# A nanobody against the helical face of an ABM domain

The starting design is a nanobody (VHH) that lies across a helical surface of its target, an ABM domain-containing protein from Ligilactobacillus agilis.

Target sequence: MILQIVTNKVKAGKVAAYLEAAKLFIADQKQVPGCTAARIYGNSKQDEVVIVSSWESEAAMTSQYANEAFLKHKDFMKPYFIGNETLILREIN

Starting nanobody: QVQLQESGGGLVQAGGSLRLSCAASGSISSIKLFTWYRQAPGKQREWVATMNSRGLKNYASSVEGRFTLSRDNAKNTVYLQMNSLKPEDTAVYYCNLLTERPNYWGQGTQVTVSS

This is the structural model for those sequences.
């Protein structure tokens, strides 16, 4: 199991518009083969939006279907977006 | 419930044009994205073009500059104008509507581009 944590920094005053676009992105991502969950979170910083996705494997997370979902949606989020950081966690059994 | 009807496919020579239509009926207020996909035989379905509810459009690199999305809100219809068609554009073209929960798919329209 892979956990993908993407912390997105969003332009001041644009969080609501960013969330509207990001919710459509995760709706598609949930349908990607091997995606087991995708959720949006806030944190204590009001200008950050955290997208957490879980995957069956690294192959699923890096698949052409996963890449297509991102490419389809990225330009609808980009106007509100400053940058992000990605953390990839692997489940230890 | 939303139902989709695609139309406008057919046989065309390379360099030609077609206009595909996707007419949506039913409860359309929840529709967030209109998307065209295509699938050639033996290949994976690929994304072609998407329009959001505000009319912002995004295209796959393989079709950008040749294909244009538009819509007629009075008819609840989205169009894909396909110009400068190539044999590689031969596929079944599917309309897809994304809401937050269900995707709605049309049954597809065949586009065949002869050399």
């Amino acid at each position: 199991m892979i956990l993908q944590i993407v912390t997105n920094k969003v332009k001041a005053g644009k969080v609501a518009a960013y969330l509207e676009a990001a919710k459509l992105f995760i709706a598609d991502q949930k349908q990607v083969p091997g995606c087991t969950a995708a959720r949006i979170y806030g944190n204590s910083k009001q200008d950050e939006v955290v997208i957490v996705s879980s995957w069956e494997s690294e192959a699923a997370m890096t698949s052409q279907y996963a890449n297509e979902a991102f490419l389809k949606h990225k330009d609808f989020m980009k106007p509100y977006f400053i940058g992000n950081e990605t953390l990839i966690l692997r489940e230890i059994n | 419930q939303v139902q989709l009807q695609e139309s406008g496919g057919g046989l065309v020579q390379a360099g030609g044009s077609l206009r595909l239509s996707c007419a949506a009926s039913g409860s359309i207020s929840s529709i967030k994205l209109f998307t065209w996909y295509r699938q050639a035989p033996g290949k994976q379905r690929e994304w072609v073009a998407t329009m959001n509810s505000r009319g912002l459009k995004n295209y796959a690199s393989s079709v950008e500059g040749r294909f244009t999305l538009s819509r007629d809100n009075a008819k609840n219809t989205v169009y894909l104008q396909m110009n400068s068609l190539k044999p590689e554009d031969t596929a079944v073209y599917y309309c897809n509507l994304l809401t937050e929960r269900p995707n709605y798919w049309g049954q597809g329209t065949q586009v065949t581009v002869s050399s």

Residues are numbered sequentially along each chain, not by an antibody scheme, and all substitutions are in the nanobody. Every structure and effect described here is a model's prediction, plausible but not verified by measurement.

The nanobody surrounds target K72 with T35, Y37, W47, T50 and N58, while T50, N52, L56 and N58 of CDR2 gather around target F76. K32 and L33 of CDR1 join L98 of CDR3 in covering target L24. Further out, R54 forms a salt bridge with target E20, N103 hydrogen-bonds to target Q31, and the framework residue Q44 rests against target Y65.

## CDR2 and CDR3 around the hydrophobic surface

Round 1 tests L56R, at a CDR2 leucine that lies against target F76. The substitution is computed to be neutral and is not kept. The arginine still meets F76 and adds a hydrogen bond to the backbone of target D75. Its aliphatic stem seems to stand in for leucine, while the new bond may only repay the cost of ordering a flexible side chain.

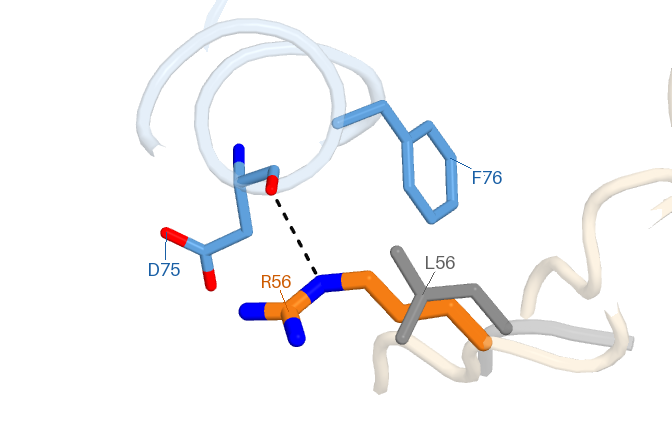
L56R beside target D75 and F76, with the old side chain in gray, the new one in orange and target residues in blue. Here and below, any dashes link polar atoms that lie close in one sampled model; the text goes by what most predictions agree on, which may be fewer bonds.

Round 2 introduces T99E in CDR3, where the threonine only grazes target A27. The computed effect is negligible, so the starting design stands. The glutamate finds no lasting partner, although neighboring L98 gains contact with target A27.

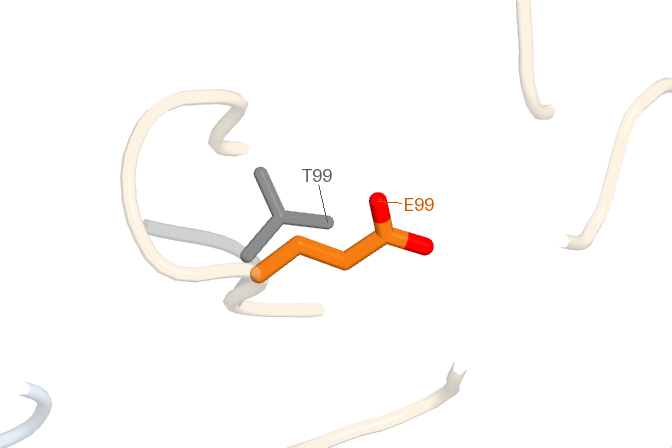
T99E, with no target residue near enough to be drawn.

In round 3, L98F enlarges the CDR3 leucine that covers target L24. This too is computed to be neutral, and leucine stays. The phenylalanine rests on target A27 instead, and T35 loses its hydrogen bond to target K72, so the ring appears to rearrange contacts without a net gain.

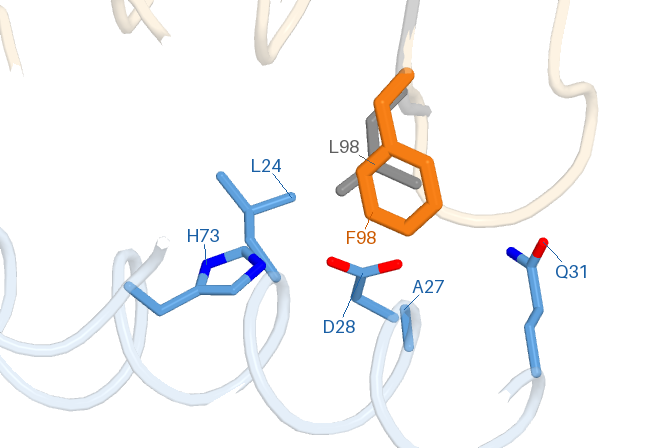
L98F among target L24, A27, D28, Q31 and H73.

Round 4 makes R54Y, replacing the CDR2 arginine that pairs with target E20. The substitution is computed to be favorable and gives a new best design so far. The tyrosine both hydrogen-bonds to E20 and lies against it. CDR1 also shifts its contacts: I31 gains target E20 and L24, and L33 gains target F76, while K32 eases off L24. This broader packing may outweigh the lost salt bridge.

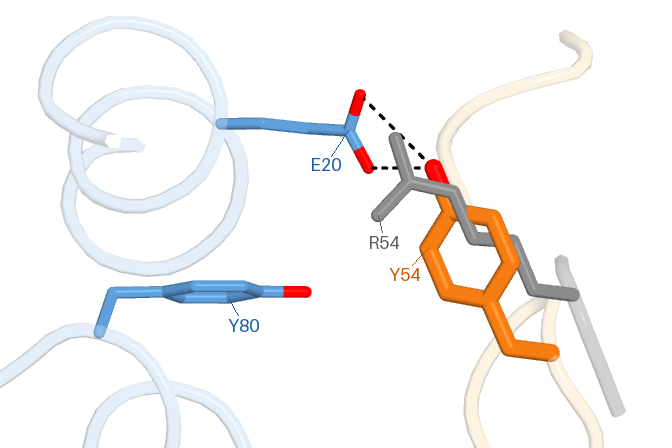
R54Y with target E20 and Y80.

## CDR1 and CDR3 near target L24 and K72

Round 5 combines T35E+Y54R+L98K. In CDR1, T35 touches and hydrogen-bonds to target K72; Y54 engages target E20; and L98 now spans target L24, A27 and D28. The set is computed to be strongly unfavorable and is discarded. The model cannot place this nanobody reliably, even though each new charge might seem to complement one on the target. Burying charges without good geometry could be costly, but no single substitution can be blamed.

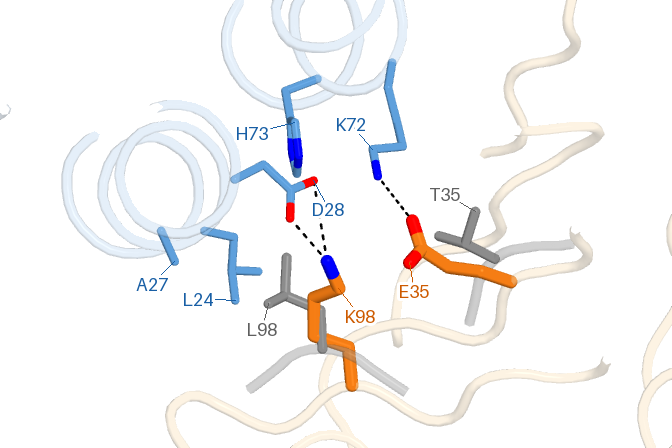
L98K and T35E with target L24, A27, D28, K72 and H73.

Round 6 tries T99V, at a threonine that skims target L24 and A27. The result is computed to be unfavorable, and threonine is retained. Valine makes no persistent contact. I31 loses target E20 and L24, and L98 loses target D28, while K32 returns to L24. Because valine is nearly the size of threonine and glutamate was tolerated, the loops may sit better with a polar residue here.

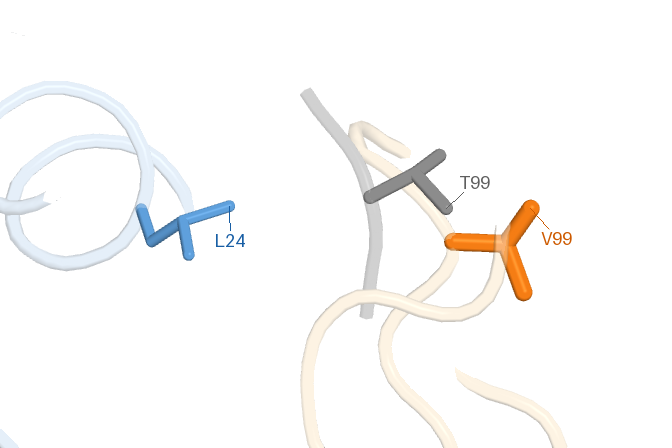
T99V near target L24.

In round 7, K32H replaces a CDR1 lysine that now only brushes target L24. It is computed to be favorable, and H32 joins Y54 in the best design so far. The histidine touches L24 just as lightly, so the contacts do not explain the gain.

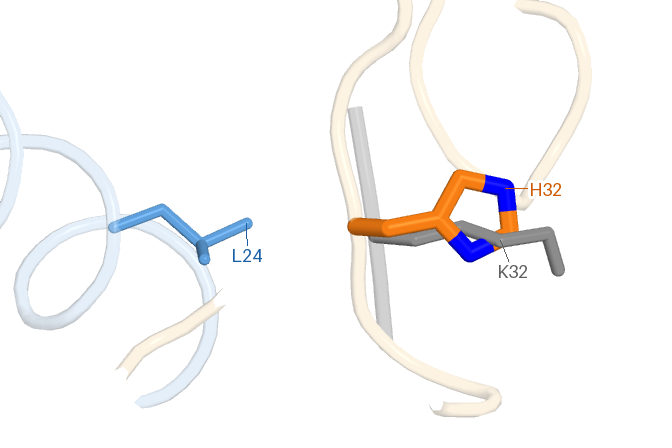
K32H near target L24.

## CDR1 and CDR2 between target E20 and F76

Round 8 tests N52Y, at a CDR2 asparagine resting on target F76. The change is computed to be strongly unfavorable and is dropped. The tyrosine keeps F76 and reaches target A21 and L24, and L33 gains target H73, but Y54 loses both its hydrogen bond and its packing with target E20. The ring may wedge into a space that suits a smaller residue, adding contacts at the expense of fit.

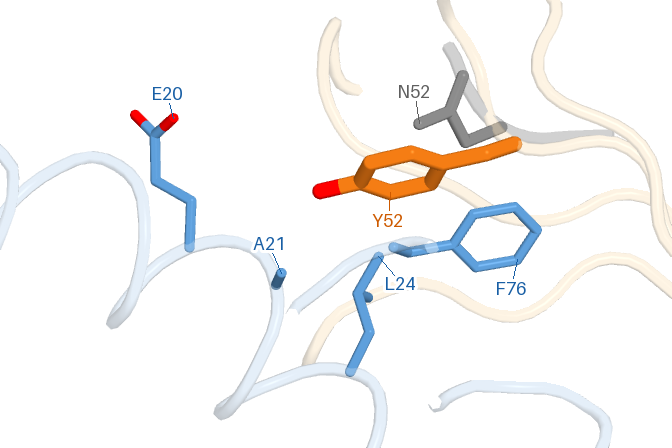
N52Y among target E20, A21, L24 and F76.

Round 9 makes I31S in CDR1, where isoleucine leans on target E20 and L24. The outcome is computed to be about even, so isoleucine remains. Serine gives up L24 but stays against E20 and hydrogen-bonds to it, apparently a fair exchange of a hydrophobic contact for a polar one.

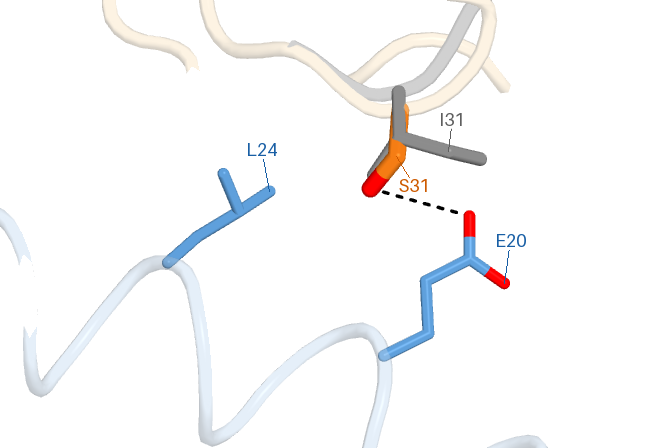
I31S with target E20 and L24.

Round 10 applies I31V+T35L+N52S. I31 contacts target E20 and L24, T35 holds target K72, and N52 meets target F76. Together they are computed to be strongly unfavorable, and none is carried forward. V31 and S52 keep their predecessors' partners, but L35 cannot supply the side-chain hydrogen bond and scarcely reaches K72. T50 also loses K72, and Y54 no longer lies against E20. Disruption around the lysine is a plausible cause, although T35L is not tested alone.

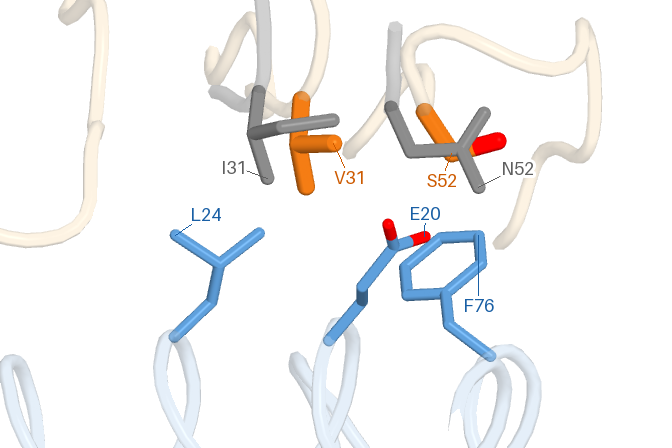
I31V and N52S with target E20, L24 and F76.

In round 11, T50Y alters the CDR2 threonine that touches both target K72 and F76. It is computed to be strongly unfavorable and is set aside. No dependable binding arrangement emerges, which suggests that there is too little room for an aromatic ring between these side chains.

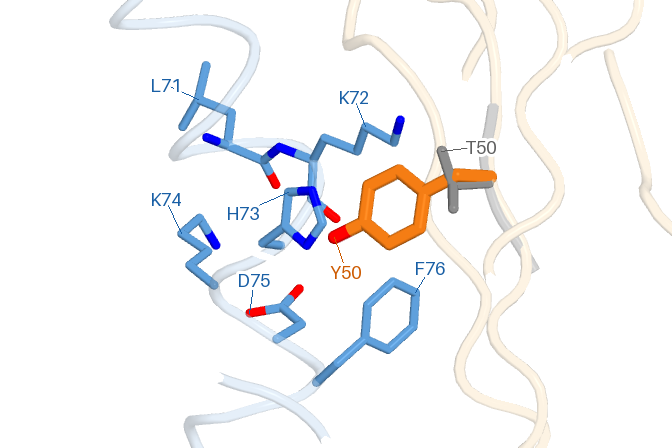
T50Y laid onto the earlier design's pose, with target residues L71 through F76.

Round 12 puts T35W at the other threonine beside target K72, the one that hydrogen-bonds to it. Again the computed effect is strongly unfavorable, and T35 stays. The model finds no convincing placement for the variant. Tryptophan removes the hydroxyl and adds considerable bulk; taken with the glutamate and leucine combinations, this points to a need for a small, uncharged hydrogen-bonding residue.

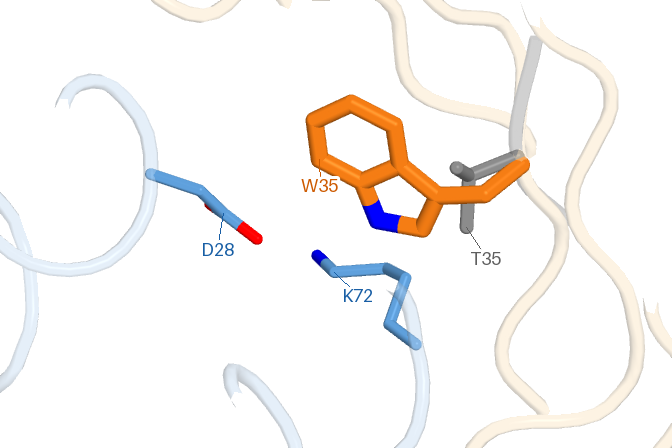
T35W with target D28 and K72.

## The three loops along the target helices

Round 13 tests T99S, at the CDR3 threonine in glancing contact with target L24 and A27. It is computed to be neutral and is not adopted. Serine touches the same residues just as faintly. The methyl group thus seems dispensable, consistent with polarity mattering more than shape at this position.

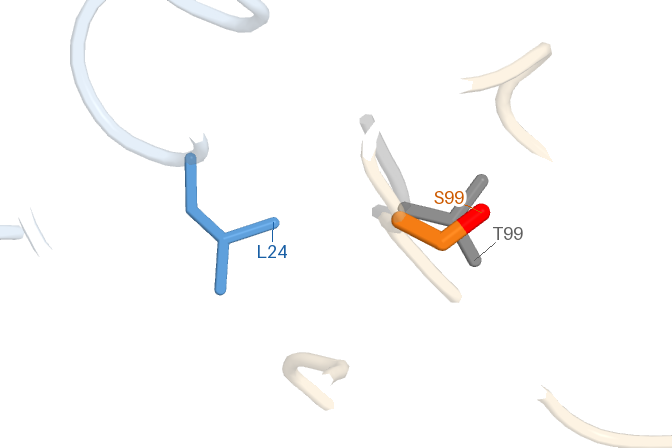
T99S near target L24.

Round 14 changes all three loops with L33F+Y54A+E100P. Beforehand, L33 bridges target L24 and F76, Y54 engages target E20, and E100 lies along target K23. The combination is computed to be strongly unfavorable and is rejected. F33 keeps both partners and adds target H73, A54 has no stable contact, and P100 meets L24 instead of K23. Losing the bond to E20 may contribute, as may crowding by the ring or a stiffened CDR3, but these effects cannot be separated.

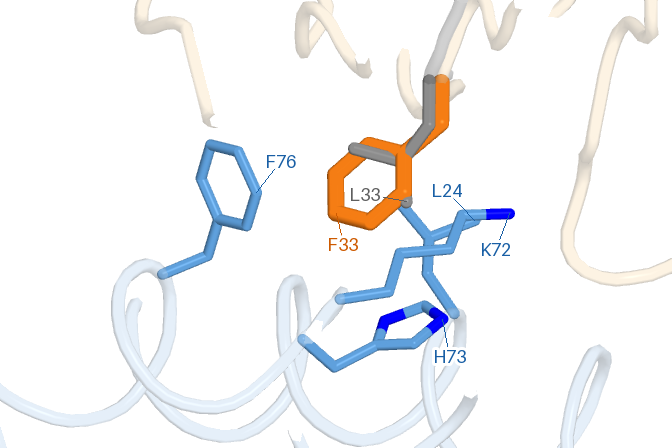
L33F among target L24, K72, H73 and F76.

Round 15 introduces N52M+E100M+N103K, at residues that respectively touch target F76, touch target K23 and hydrogen-bond to target Q31. This set is also computed to be strongly unfavorable, leaving the best design so far unchanged. The variant's position on the target is too uncertain for its contacts to be read, and the loss cannot be assigned to one substitution.

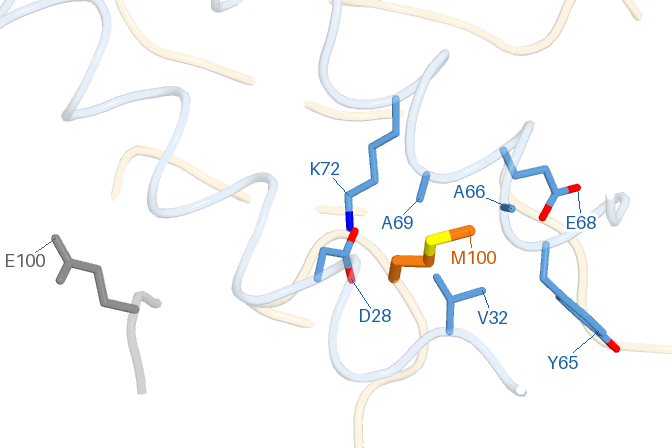
E100M laid onto the earlier design's pose, with target residues including D28, Y65, E68 and K72.

In round 16, N52F alone replaces the asparagine against target F76. It is computed to be strongly unfavorable, and asparagine is kept. Like tyrosine, phenylalanine reaches target A21, L24 and F76, although here Y54 keeps its hold on target E20. The similar outcomes implicate the bulk of the ring more than the tyrosine hydroxyl or the loss of E20.

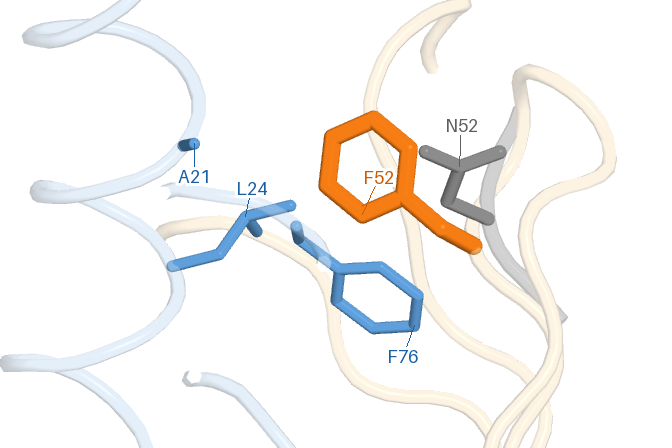
N52F with target A21, L24 and F76.

Round 17 combines I31V+Y54K+P102A. I31 sits on target E20 and L24, Y54 touches and hydrogen-bonds to E20, and P102 in CDR3 has no regular partner. The set is computed to be favorable, and all three substitutions enter the best design so far. V31 preserves both contacts, K54 forms a salt bridge with E20 and a hydrogen bond to target Y80, and A102 remains unengaged. Lysine's ability to link a carboxylate and a hydroxyl is an appealing explanation, but the smaller valine or a freer CDR3 backbone could also contribute.

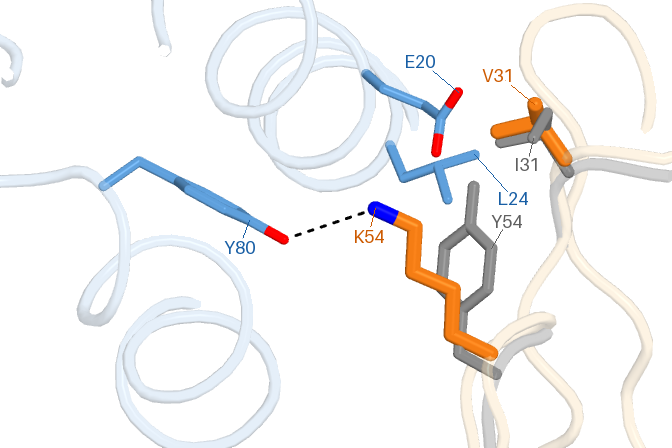
I31V and Y54K with target E20, L24 and Y80.

Round 18 repeats T99E in this new background, where threonine still grazes target L24 and A27. The computed outcome is neutral, so T99 stays. Glutamate makes the same faint contacts, while K54 loses its salt bridge to target E20. That this costs nothing evident cautions against crediting the previous gain to the salt bridge alone.

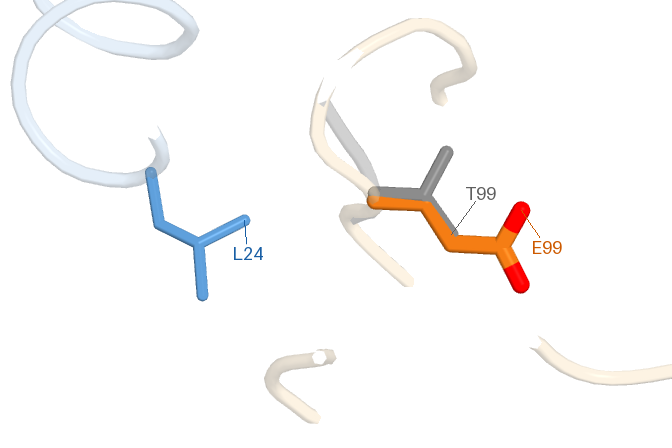
T99E near target L24.

Round 19 tests T50I+K57F+E100Q. T50 contacts target K72 and F76, K57 in CDR2 only brushes F76, and E100 rests on target K23. The combination is computed to be strongly unfavorable and is not kept. I50 and F57 reproduce the earlier contacts and Q100 adds target L24, but framework W47 loses its backbone hydrogen bond to target E68. A larger residue at position 50 might push the framework away, in keeping with T50Y, although this round does not isolate it.

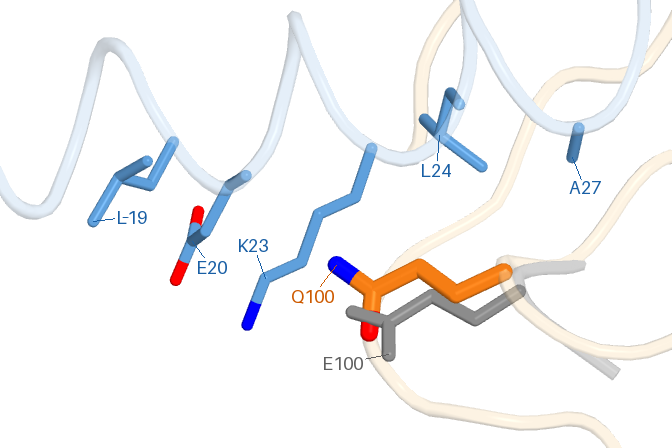
E100Q with target L19, E20, K23, L24 and A27.

## The interface as a whole

The best design overall is that of round 17. It carries I31V+K32H+R54K+P102A relative to the start and is computed to be far more favorable.

Final nanobody: QVQLQESGGGLVQAGGSLRLSCAASGSISSVHLFTWYRQAPGKQREWVATMNSKGLKNYASSVEGRFTLSRDNAKNTVYLQMNSLKPEDTAVYYCNLLTERANYWGQGTQVTVSS

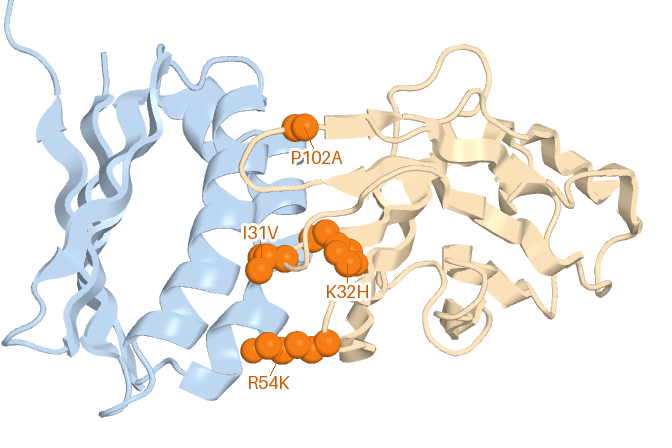
The whole final complex, with the target in pale blue, the nanobody in pale orange and side chains that differ from the start as orange spheres.

The predictions favor a binder that fits closely around target K72 and F76. On the nanobody, this means T35 and Y37 hydrogen-bonding to the lysine, W47 and N58 holding the surrounding helix, and compact polar residues at positions 50 and 52. Leucine suits position 33, between target L24 and F76, and suffices at 56 and 98.

Toward the edge, the predictions favor a long side chain with a polar tip at nanobody position 54, such as tyrosine or lysine, that can reach target E20. Position 31 accepts a modest aliphatic residue or serine, histidine is preferred to lysine at 32, and position 99 does best when polar. Q44, E100 and N103 complete the interface at target Y65, K23 and Q31, although none is tested alone.

The changes to avoid are aromatic rings at nanobody positions 35, 50 and 52, and combinations that disturb the residues around target K72. On this surface, extra contacts are not expected to strengthen binding if they compromise that central fit.